# Tuning a nanobody against a DUF177 domain-containing protein

An aspartate on a loop of the target, a DUF177 domain-containing protein from Bacteria candidate phyla, is the landmark of this site, with several nanobody side chains gathered around it. Beside it lie strands bearing leucines, a lysine and more acidic residues.

Target sequence: MKVDVSKLISKEVSATSEHGLDEEVAIPDRNSAQIQGKVLLTRLDQSILAKFDITASLNLNCDKCLESFREQLPLSFDREYSLVPSDDPEVLAVGDGELDTDLAIAQEVSISLPLQVVCKPDCKGLDPTTGENLNLTEA

Starting nanobody: QVQLAESGGGLVQPGGSLRLSCSASGGFDGLLYVGWYRQAPGKQRELVASINSRRRGTTNYADSVKGRFTISRDNVEKRVYLEMNNLKPEDTAVYYCNALIDFEFYWGQGTQVTVSS

Modelled complex:
């Protein structure tokens, strides 16, 4: 989401604004995530500090049984957006009075997922010979 | 409740130096930002120097103090310092520490700096 921060920029240090988030965000190498929650923006002298309190919902494929499942990730994190121009690609920046939340959210979602994604802790996976999903053959 | 304490103010001659210190009663866990502000009699409070708490420790200075003042953070001593060199009479003011800790702002009580011959 692109947030207009021109009013916040004109205010003194300590000024805040709060914005609701209800959007879809592309996650690298994954399906898009549905984002719901809020971001609190705090004006500093050369930056805006963004505090996210969100839930990310996305479809994932289990690495053991290959079935699709829905995962919900409650995420609380903060990111800093520079008001000063920077050539450093790792620096998030406000551009033309707008603060874009998408990259920060996508990065945090990506970091929060485990290296091996499983649909449940006791997933039985696939039969190595037949390829059958052993969770579906319940006895 | 966090309480901030400034120290290091005093009376100095022009060209002299002082080092102000800011500490927090619960330490600086969760520190996000520190600004040093000053207020001279009959004037509005103004930002003098700030330090952002991220790993890079980005600093900002008012034009009137660039090259003379230095803000720094000591993570071991859990203090933020303002080194003031080549002090001038116009630097005379009460200096305040302002800190953002766990998304709440706190102000110190202030310390007087007087530059006079």
């Amino acid at each position: 989401m692109k947030v207009d921060v021109s009013k916040l920029i004109s205010k003194e240090v300590s000024a805040t604004s709060e914005h609701g988030l209800d959007e879809e965000v592309a996650i690298p190498d994954r399906n898009s995530a549905q984002i719901q929650g809020k971001v609190l923006l705090t004006r500093l002298d050369q930056s805006i500090l963004a505090k996210f309190d969100i839930t990310a919902s996305l479809n994932l494929n289990c690495d053991k049984c290959l079935e699709s499942f829905r995962e919900q990730l409650p995420l609380s994190f903060d990111r800093e957006y520079s008001l000063v121009p920077s050539d450093d690609p790792e620096v998030l920046a406000v551009g033309d009075g707008e603060l874009d939340t998408d990259l920060a959210i996508a990065q945090e979602v990506s970091i929060s997922l485990p290296l091996q994604v499983v649909c449940k802790p006791d997933c039985k996976g696939l039969d190595p010979t037949t390829g059958e999903n052993l969770n579906l053959t319940e006895a | 409740q966090v309480q901030l304490a400034e120290s290091g103010g005093g009376l100095v001659q022009p060209g002299g130096s002082l080092r102000l210190s800011c500490s927090a009663s619960g330490g600086f866990d969760g520190l996000l930002y520190v600004g040093w502000y000053r207020q001279a009699p009959g004037k509005q409070r103004e930002l003098v120097a700030s330090i952002n708490s991220r790993r890079r420790g980005t600093t900002n200075y008012a034009d009137s103090v660039k090259g003379r003042f230095t803000i720094s953070r000591d993570n071991v001593e859990k203090r933020v310092y303002l080194e003031m060199n080549n002090l001038k009479p116009e630097d005379t003011a009460v200096y305040y520490c302002n800190a953002l800790i766990d998304f709440e702002f706190y102000w110190g009580q202030g310390t007087q700096v007087t530059v006079s011959s």

All structures and outcomes here are model predictions, and experiments could tell a different story. Residues are numbered sequentially along each chain, without an antibody numbering scheme.

At the outset, the nanobody's Tyr33, Leu47, Ser50 and Asn60 surround that aspartate, the target's Asp45. The nanobody's CDR2 reaches toward the target's Asp78, Glu80 and Asp88, while two CDR3 phenylalanines lie across the strands. Each design applies one or two swaps to the baseline, the best design up to that point, and is compared with it.

## 1. Asn52Tyr/Leu100Tyr

With Asn52Tyr/Leu100Tyr, the nanobody is expected to be a far weaker binder. In the baseline, Asn52 in CDR2 hydrogen-bonds to the target's Glu80, and Leu100 in CDR3 only grazes the target's Thr42, Leu44 and Leu49. The model cannot place the variant with confidence. Two bulky rings may crowd the interface, or the lost amide may matter, but the swaps cannot be judged separately.

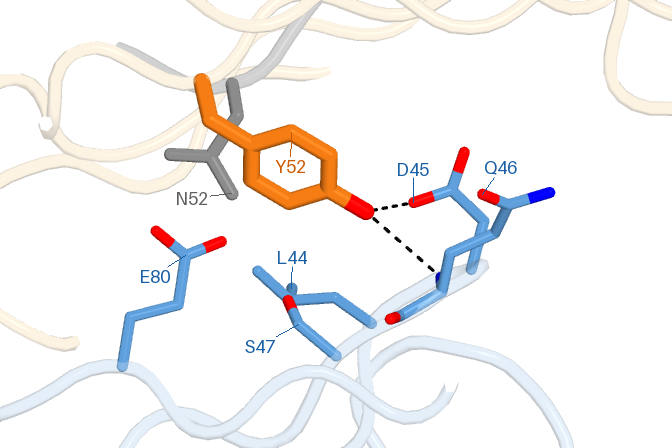
Asn52Tyr near the target's Gln46 and Glu80, with the old side chain in gray, the new one in orange and target residues in blue. Here and below, any dashes link polar atoms that lie close in one sampled model; the text follows the consensus of the predictions, so the two can differ.

## 2. Phe103Leu

Phe103Leu is predicted to impair binding severely. The CDR3 phenylalanine rests against the target's Leu49, Lys51 and Asp78, and with leucine no reliable arrangement of the complex emerges. Leucine is also hydrophobic, so greasiness alone seems insufficient. A broad, flat ring is probably better at covering Leu49 and the hydrocarbon stem of Lys51.

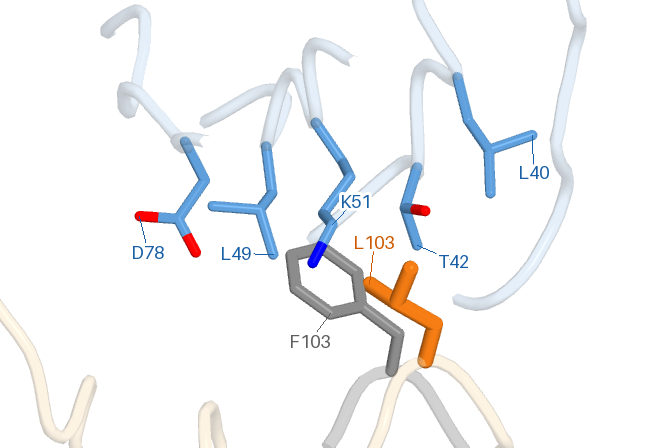
Phe103Leu beside the target's Leu49, Lys51 and Asp78.

## 3. Tyr33Arg

After Tyr33Arg, the nanobody is much less likely to bind, by the model. Tyr33 in CDR1 lies against the target's Val13, Leu44 and Asp45, whereas the variant has no dependable modelled position. Arginine might look like a natural partner for Asp45, but a flexible, charged chain is probably a poor cover for the two hydrophobic residues.

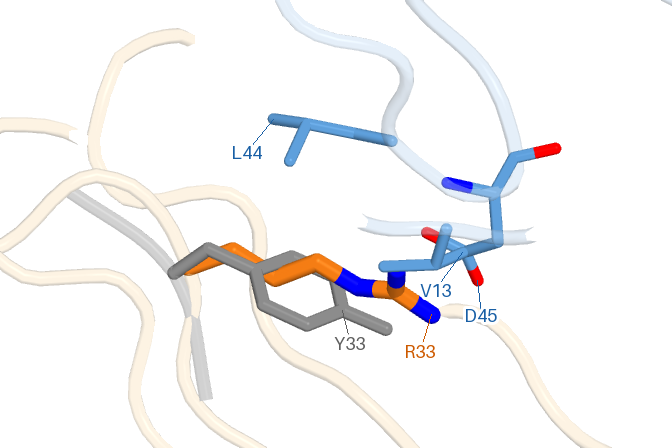
Tyr33Arg laid onto the earlier design's pose, near the target's Val13, Leu44 and Asp45.

## 4. Tyr33Ala/Phe103Ser

Tyr33Ala/Phe103Ser comes out far behind in the prediction. It removes both the ring by the target's Leu44 and the ring by its Leu49, and the model is again unsure where the nanobody sits. Small side chains presumably leave both patches uncovered, though each swap's share is unknown.

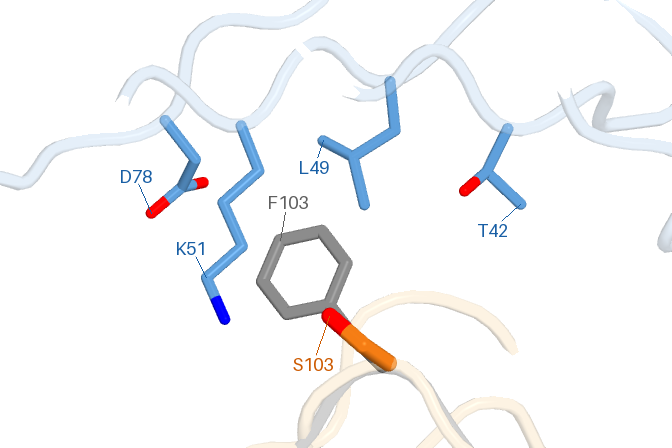
Phe103Ser laid onto the earlier design's pose, near the target's Leu49, Lys51 and Asp78.

## 5. Tyr33Phe

Tyr33Phe is predicted to diminish binding. The ring still meets the target's Val13, Leu44 and Asp45. Elsewhere, the nanobody's Arg55 settles against Glu80, but its Arg56 loses a salt bridge to Asp88 and its Asn60 lets go of Gln46. Since only a hydroxyl is removed, that group may help position the nanobody on the polar loop. The starting sequence remains the baseline.

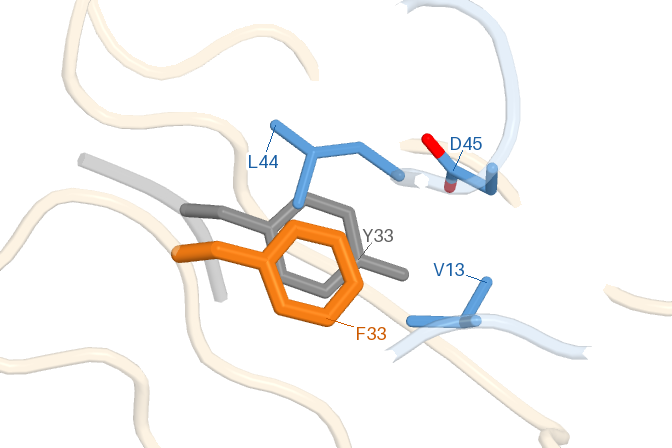
Tyr33Phe beside the target's Val13, Leu44 and Asp45.

## 6. Ser53Phe/Phe103Tyr

Ser53Phe/Phe103Tyr is predicted to improve binding. Tyr103 keeps the ring's contacts with the target's Leu49, Lys51 and Asp78, and adds a hydrogen bond to Asp78. Position 53 in CDR2 has no persistent contact with the target as either residue. The nanobody's Phe105 now reaches Leu44, while its Leu32 leaves Leu49 and the Arg56 salt bridge disappears.

A hydroxyl next to a carboxylate is an appealing explanation, but neither swap is tested alone. Both enter the baseline.

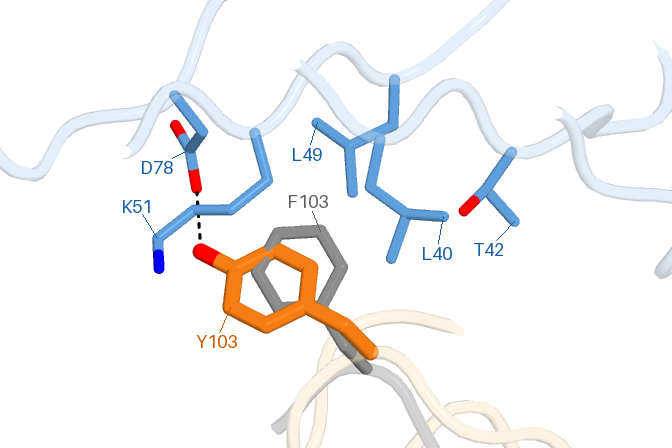
Phe103Tyr beside the target's Leu49, Lys51 and Asp78.

## 7. Ser50Thr/Phe105Leu

Ser50Thr/Phe105Leu yields what is expected to be a much weaker binder. In CDR2, Thr50 preserves serine's hydrogen bond to the target's Asp45 and also presses against it, while framework residue Leu47 loses touch with that aspartate. In CDR3, Phe105 spans the target's Val13, Ser14, Thr42 and Leu44, but leucine reaches only Ser14. That shrunken footprint is the likelier cause, although this pair alone cannot establish it.

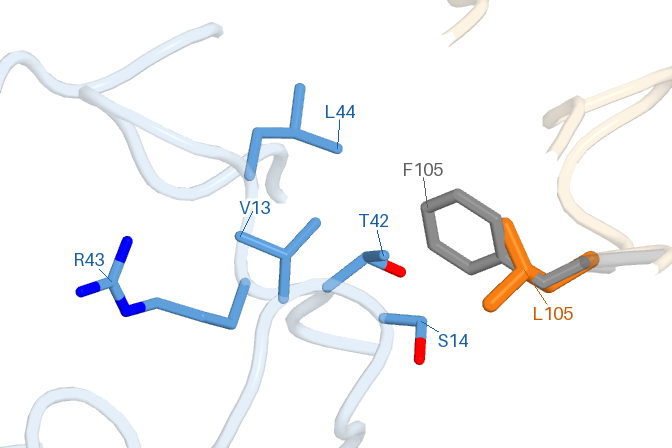
Phe105Leu near the target's Val13, Ser14, Thr42 and Leu44.

## 8. Asn98Ser

Asn98Ser comes out ahead in the prediction. Asn98, at the base of CDR3, only brushes the target's Val13, and serine makes no lasting contact. Framework residue Tyr37 now lies against Val13, while Phe105 gives up the target's Thr42. The smaller side chain may make room for Val13 to approach Tyr37. The swap is carried forward.

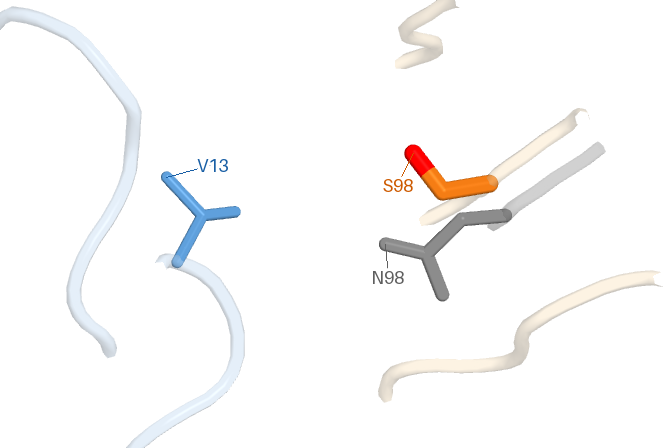
Asn98Ser near the target's Val13.

## 9. Arg56Asn/Phe105Ser

Arg56Asn/Phe105Ser makes the nanobody less likely to bind, by the model. Position 56 in CDR2 has no stable contact before or after. Ser105 hydrogen-bonds to the target's Ser14 but abandons the ring's contacts with Val13 and Leu44, although the nanobody's Tyr33 picks up Val13. A small polar group probably cannot replace that hydrophobic cover. Removing a positive charge near an acidic surface may also contribute.

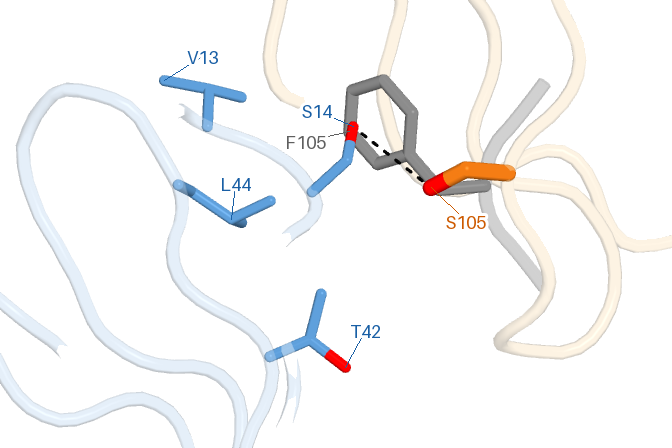
Phe105Ser near the target's Val13, Ser14 and Leu44.

## 10. Ser50Thr

Ser50Thr on its own leaves predicted binding about the same. Threonine retains the hydrogen bond to the target's Asp45 and fits snugly against it. The nanobody's Tyr33 gains contact with Val13 and a hydrogen bond to the Asp45 backbone, and its Phe105 regains Thr42, yet these additions bring no clear benefit.

Either small hydroxyl side chain seems acceptable, which points to Phe105Leu as the trouble in design 7, albeit on an earlier baseline. Ser50 stays.

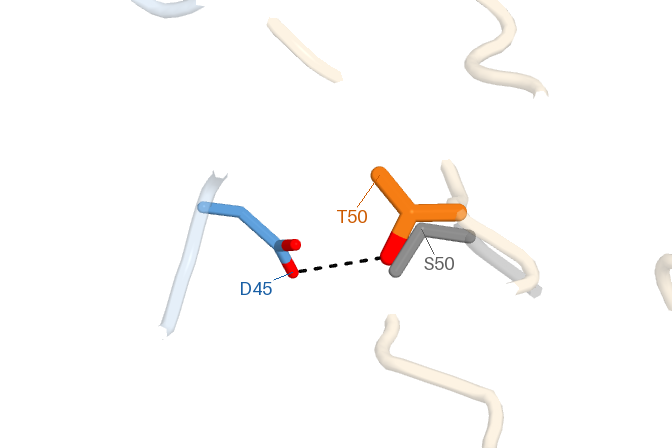
Ser50Thr beside the target's Asp45.

## 11. Arg55Thr

Arg55Thr comes out roughly level in the prediction. Arg55 in CDR2 only skims the target's Asp88 and Glu90, and threonine has a similarly faint contact with Glu80. Despite the nearby acids, this positive charge appears to contribute little. The baseline keeps arginine.

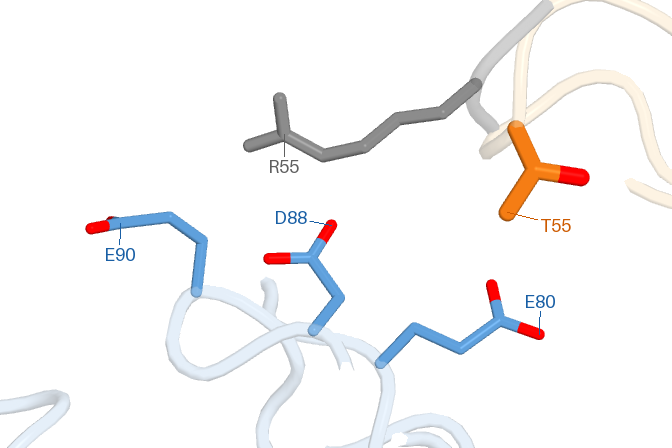
Arg55Thr near the target's Glu80, Asp88 and Glu90.

## 12. Val34Thr

Val34Thr is predicted to boost binding. This CDR1 position makes no sustained contact with the target as either valine or the similarly shaped, more polar threonine. Elsewhere, framework residue Trp107 gains a hydrogen bond to the target's Ser14. A subtle shift within the nanobody is possible, but the local contacts do not explain the result. Thr34 joins the baseline.

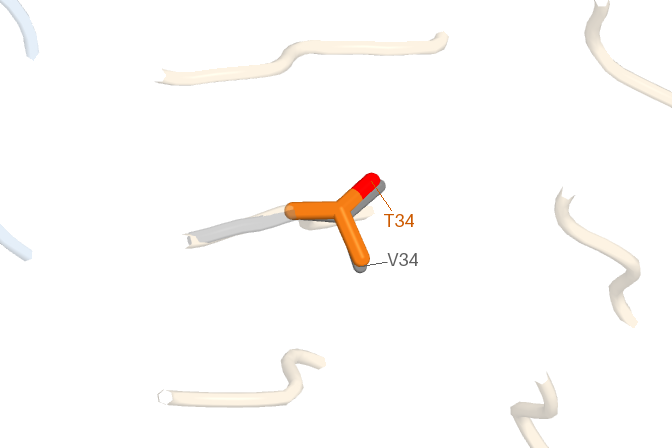
Val34Thr, with no target residue close enough to be drawn.

## 13. Arg55Trp

Arg55Trp makes little difference to predicted binding. In the current baseline, Arg55 leans on the target's Glu80, whereas tryptophan only grazes Glu80 and Val91. The nanobody's Arg54 also sits less closely against Asp78. With charged, small and bulky residues faring alike, position 55 looks like a tolerant edge of the interface. The swap is not kept.

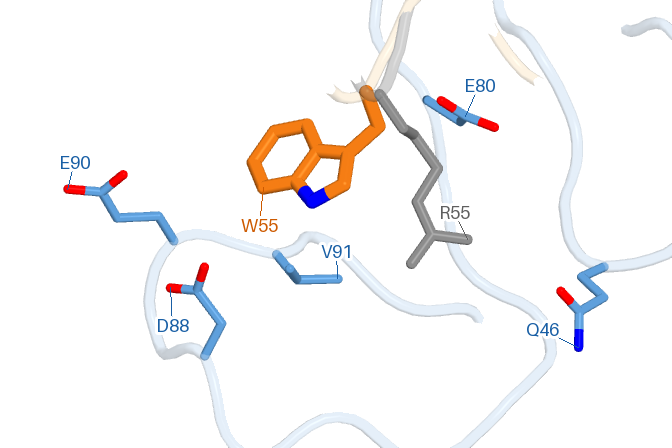
Arg55Trp near the target's Glu80 and Val91.

## 14. Tyr103Ser

Tyr103Ser is predicted to diminish binding sharply. Serine touches only the target's Lys51, losing tyrosine's contact with Leu49 and both its contact and hydrogen bond with Asp78. The nanobody's Arg54 now meets Leu49 and forms a salt bridge with Glu80, without making up the loss. A hydroxyl seems to be of little use here without a ring to fill the space and carry it to Asp78.

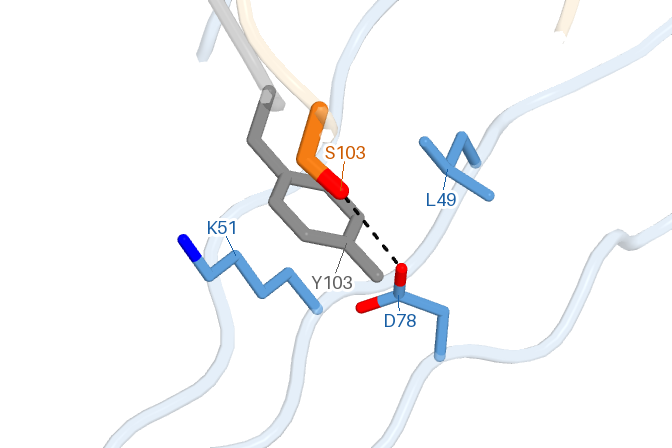
Tyr103Ser beside the target's Leu49, Lys51 and Asp78.

## 15. Tyr103Asp

Tyr103Asp also falls far behind in the prediction. Aspartate touches the target's Lys51 and forms a salt bridge with it, and the nanobody's Arg54 again reaches Leu49 and Glu80. However, tyrosine's contacts with Leu49 and Asp78 are gone, and a negative charge now sits near Asp78. As with leucine and serine, the missing ring is the likely problem.

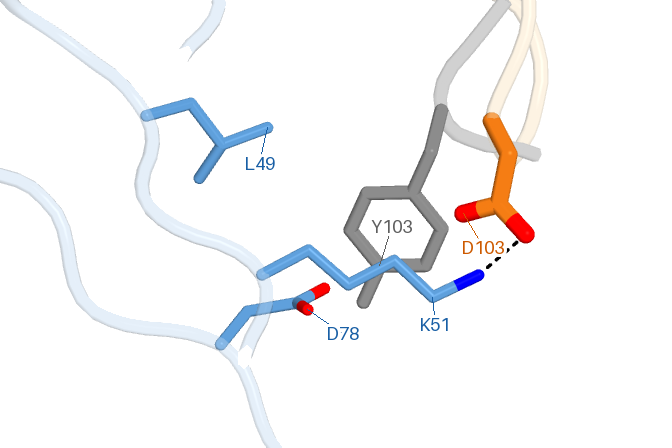
Tyr103Asp beside the target's Leu49, Lys51 and Asp78.

## What this target wants

The best overall is design 12, which carries Val34Thr/Ser53Phe/Asn98Ser/Phe103Tyr. It is expected to be a far stronger binder than the starting nanobody, and its interface is modelled with confidence.

Final nanobody: QVQLAESGGGLVQPGGSLRLSCSASGGFDGLLYTGWYRQAPGKQRELVASINFRRRGTTNYADSVKGRFTISRDNVEKRVYLEMNNLKPEDTAVYYCSALIDYEFYWGQGTQVTVSS

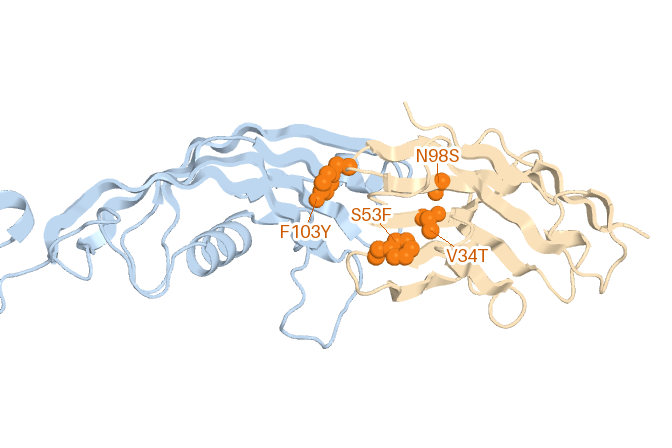
The whole final complex, with the target in pale blue, the nanobody in pale orange and the side chains that differ from the start as orange spheres.

The predictions favor three aromatic anchors on the nanobody. Position 103 needs a ring over the target's Leu49 and Lys51, with tyrosine also bonding to Asp78. Position 33 prefers tyrosine, which in the final model rests on Leu44 and hydrogen-bonds to Asp45. Position 105 appears best served by phenylalanine across Val13, Ser14 and Leu44.

Around these anchors, the nanobody answers the target's acids with polar partners: serine or threonine at 50 and Asn60 for Asp45, Asn52 for Glu80, Arg54 for Asp78 and Arg45 for Glu12. Framework residues Tyr37, Leu47 and Trp107 add contacts with Val13, Asp45 and Ser14, respectively. Most of these supporting residues are not tested individually. Away from direct contact, the model prefers serine at 98 and threonine at 34, while position 55 accepts varied side chains.

The predictions argue against adding tyrosines at 52 and 100 together and, above all, against trading an anchoring ring for a smaller or charged side chain, even one that offers a new hydrogen bond or salt bridge.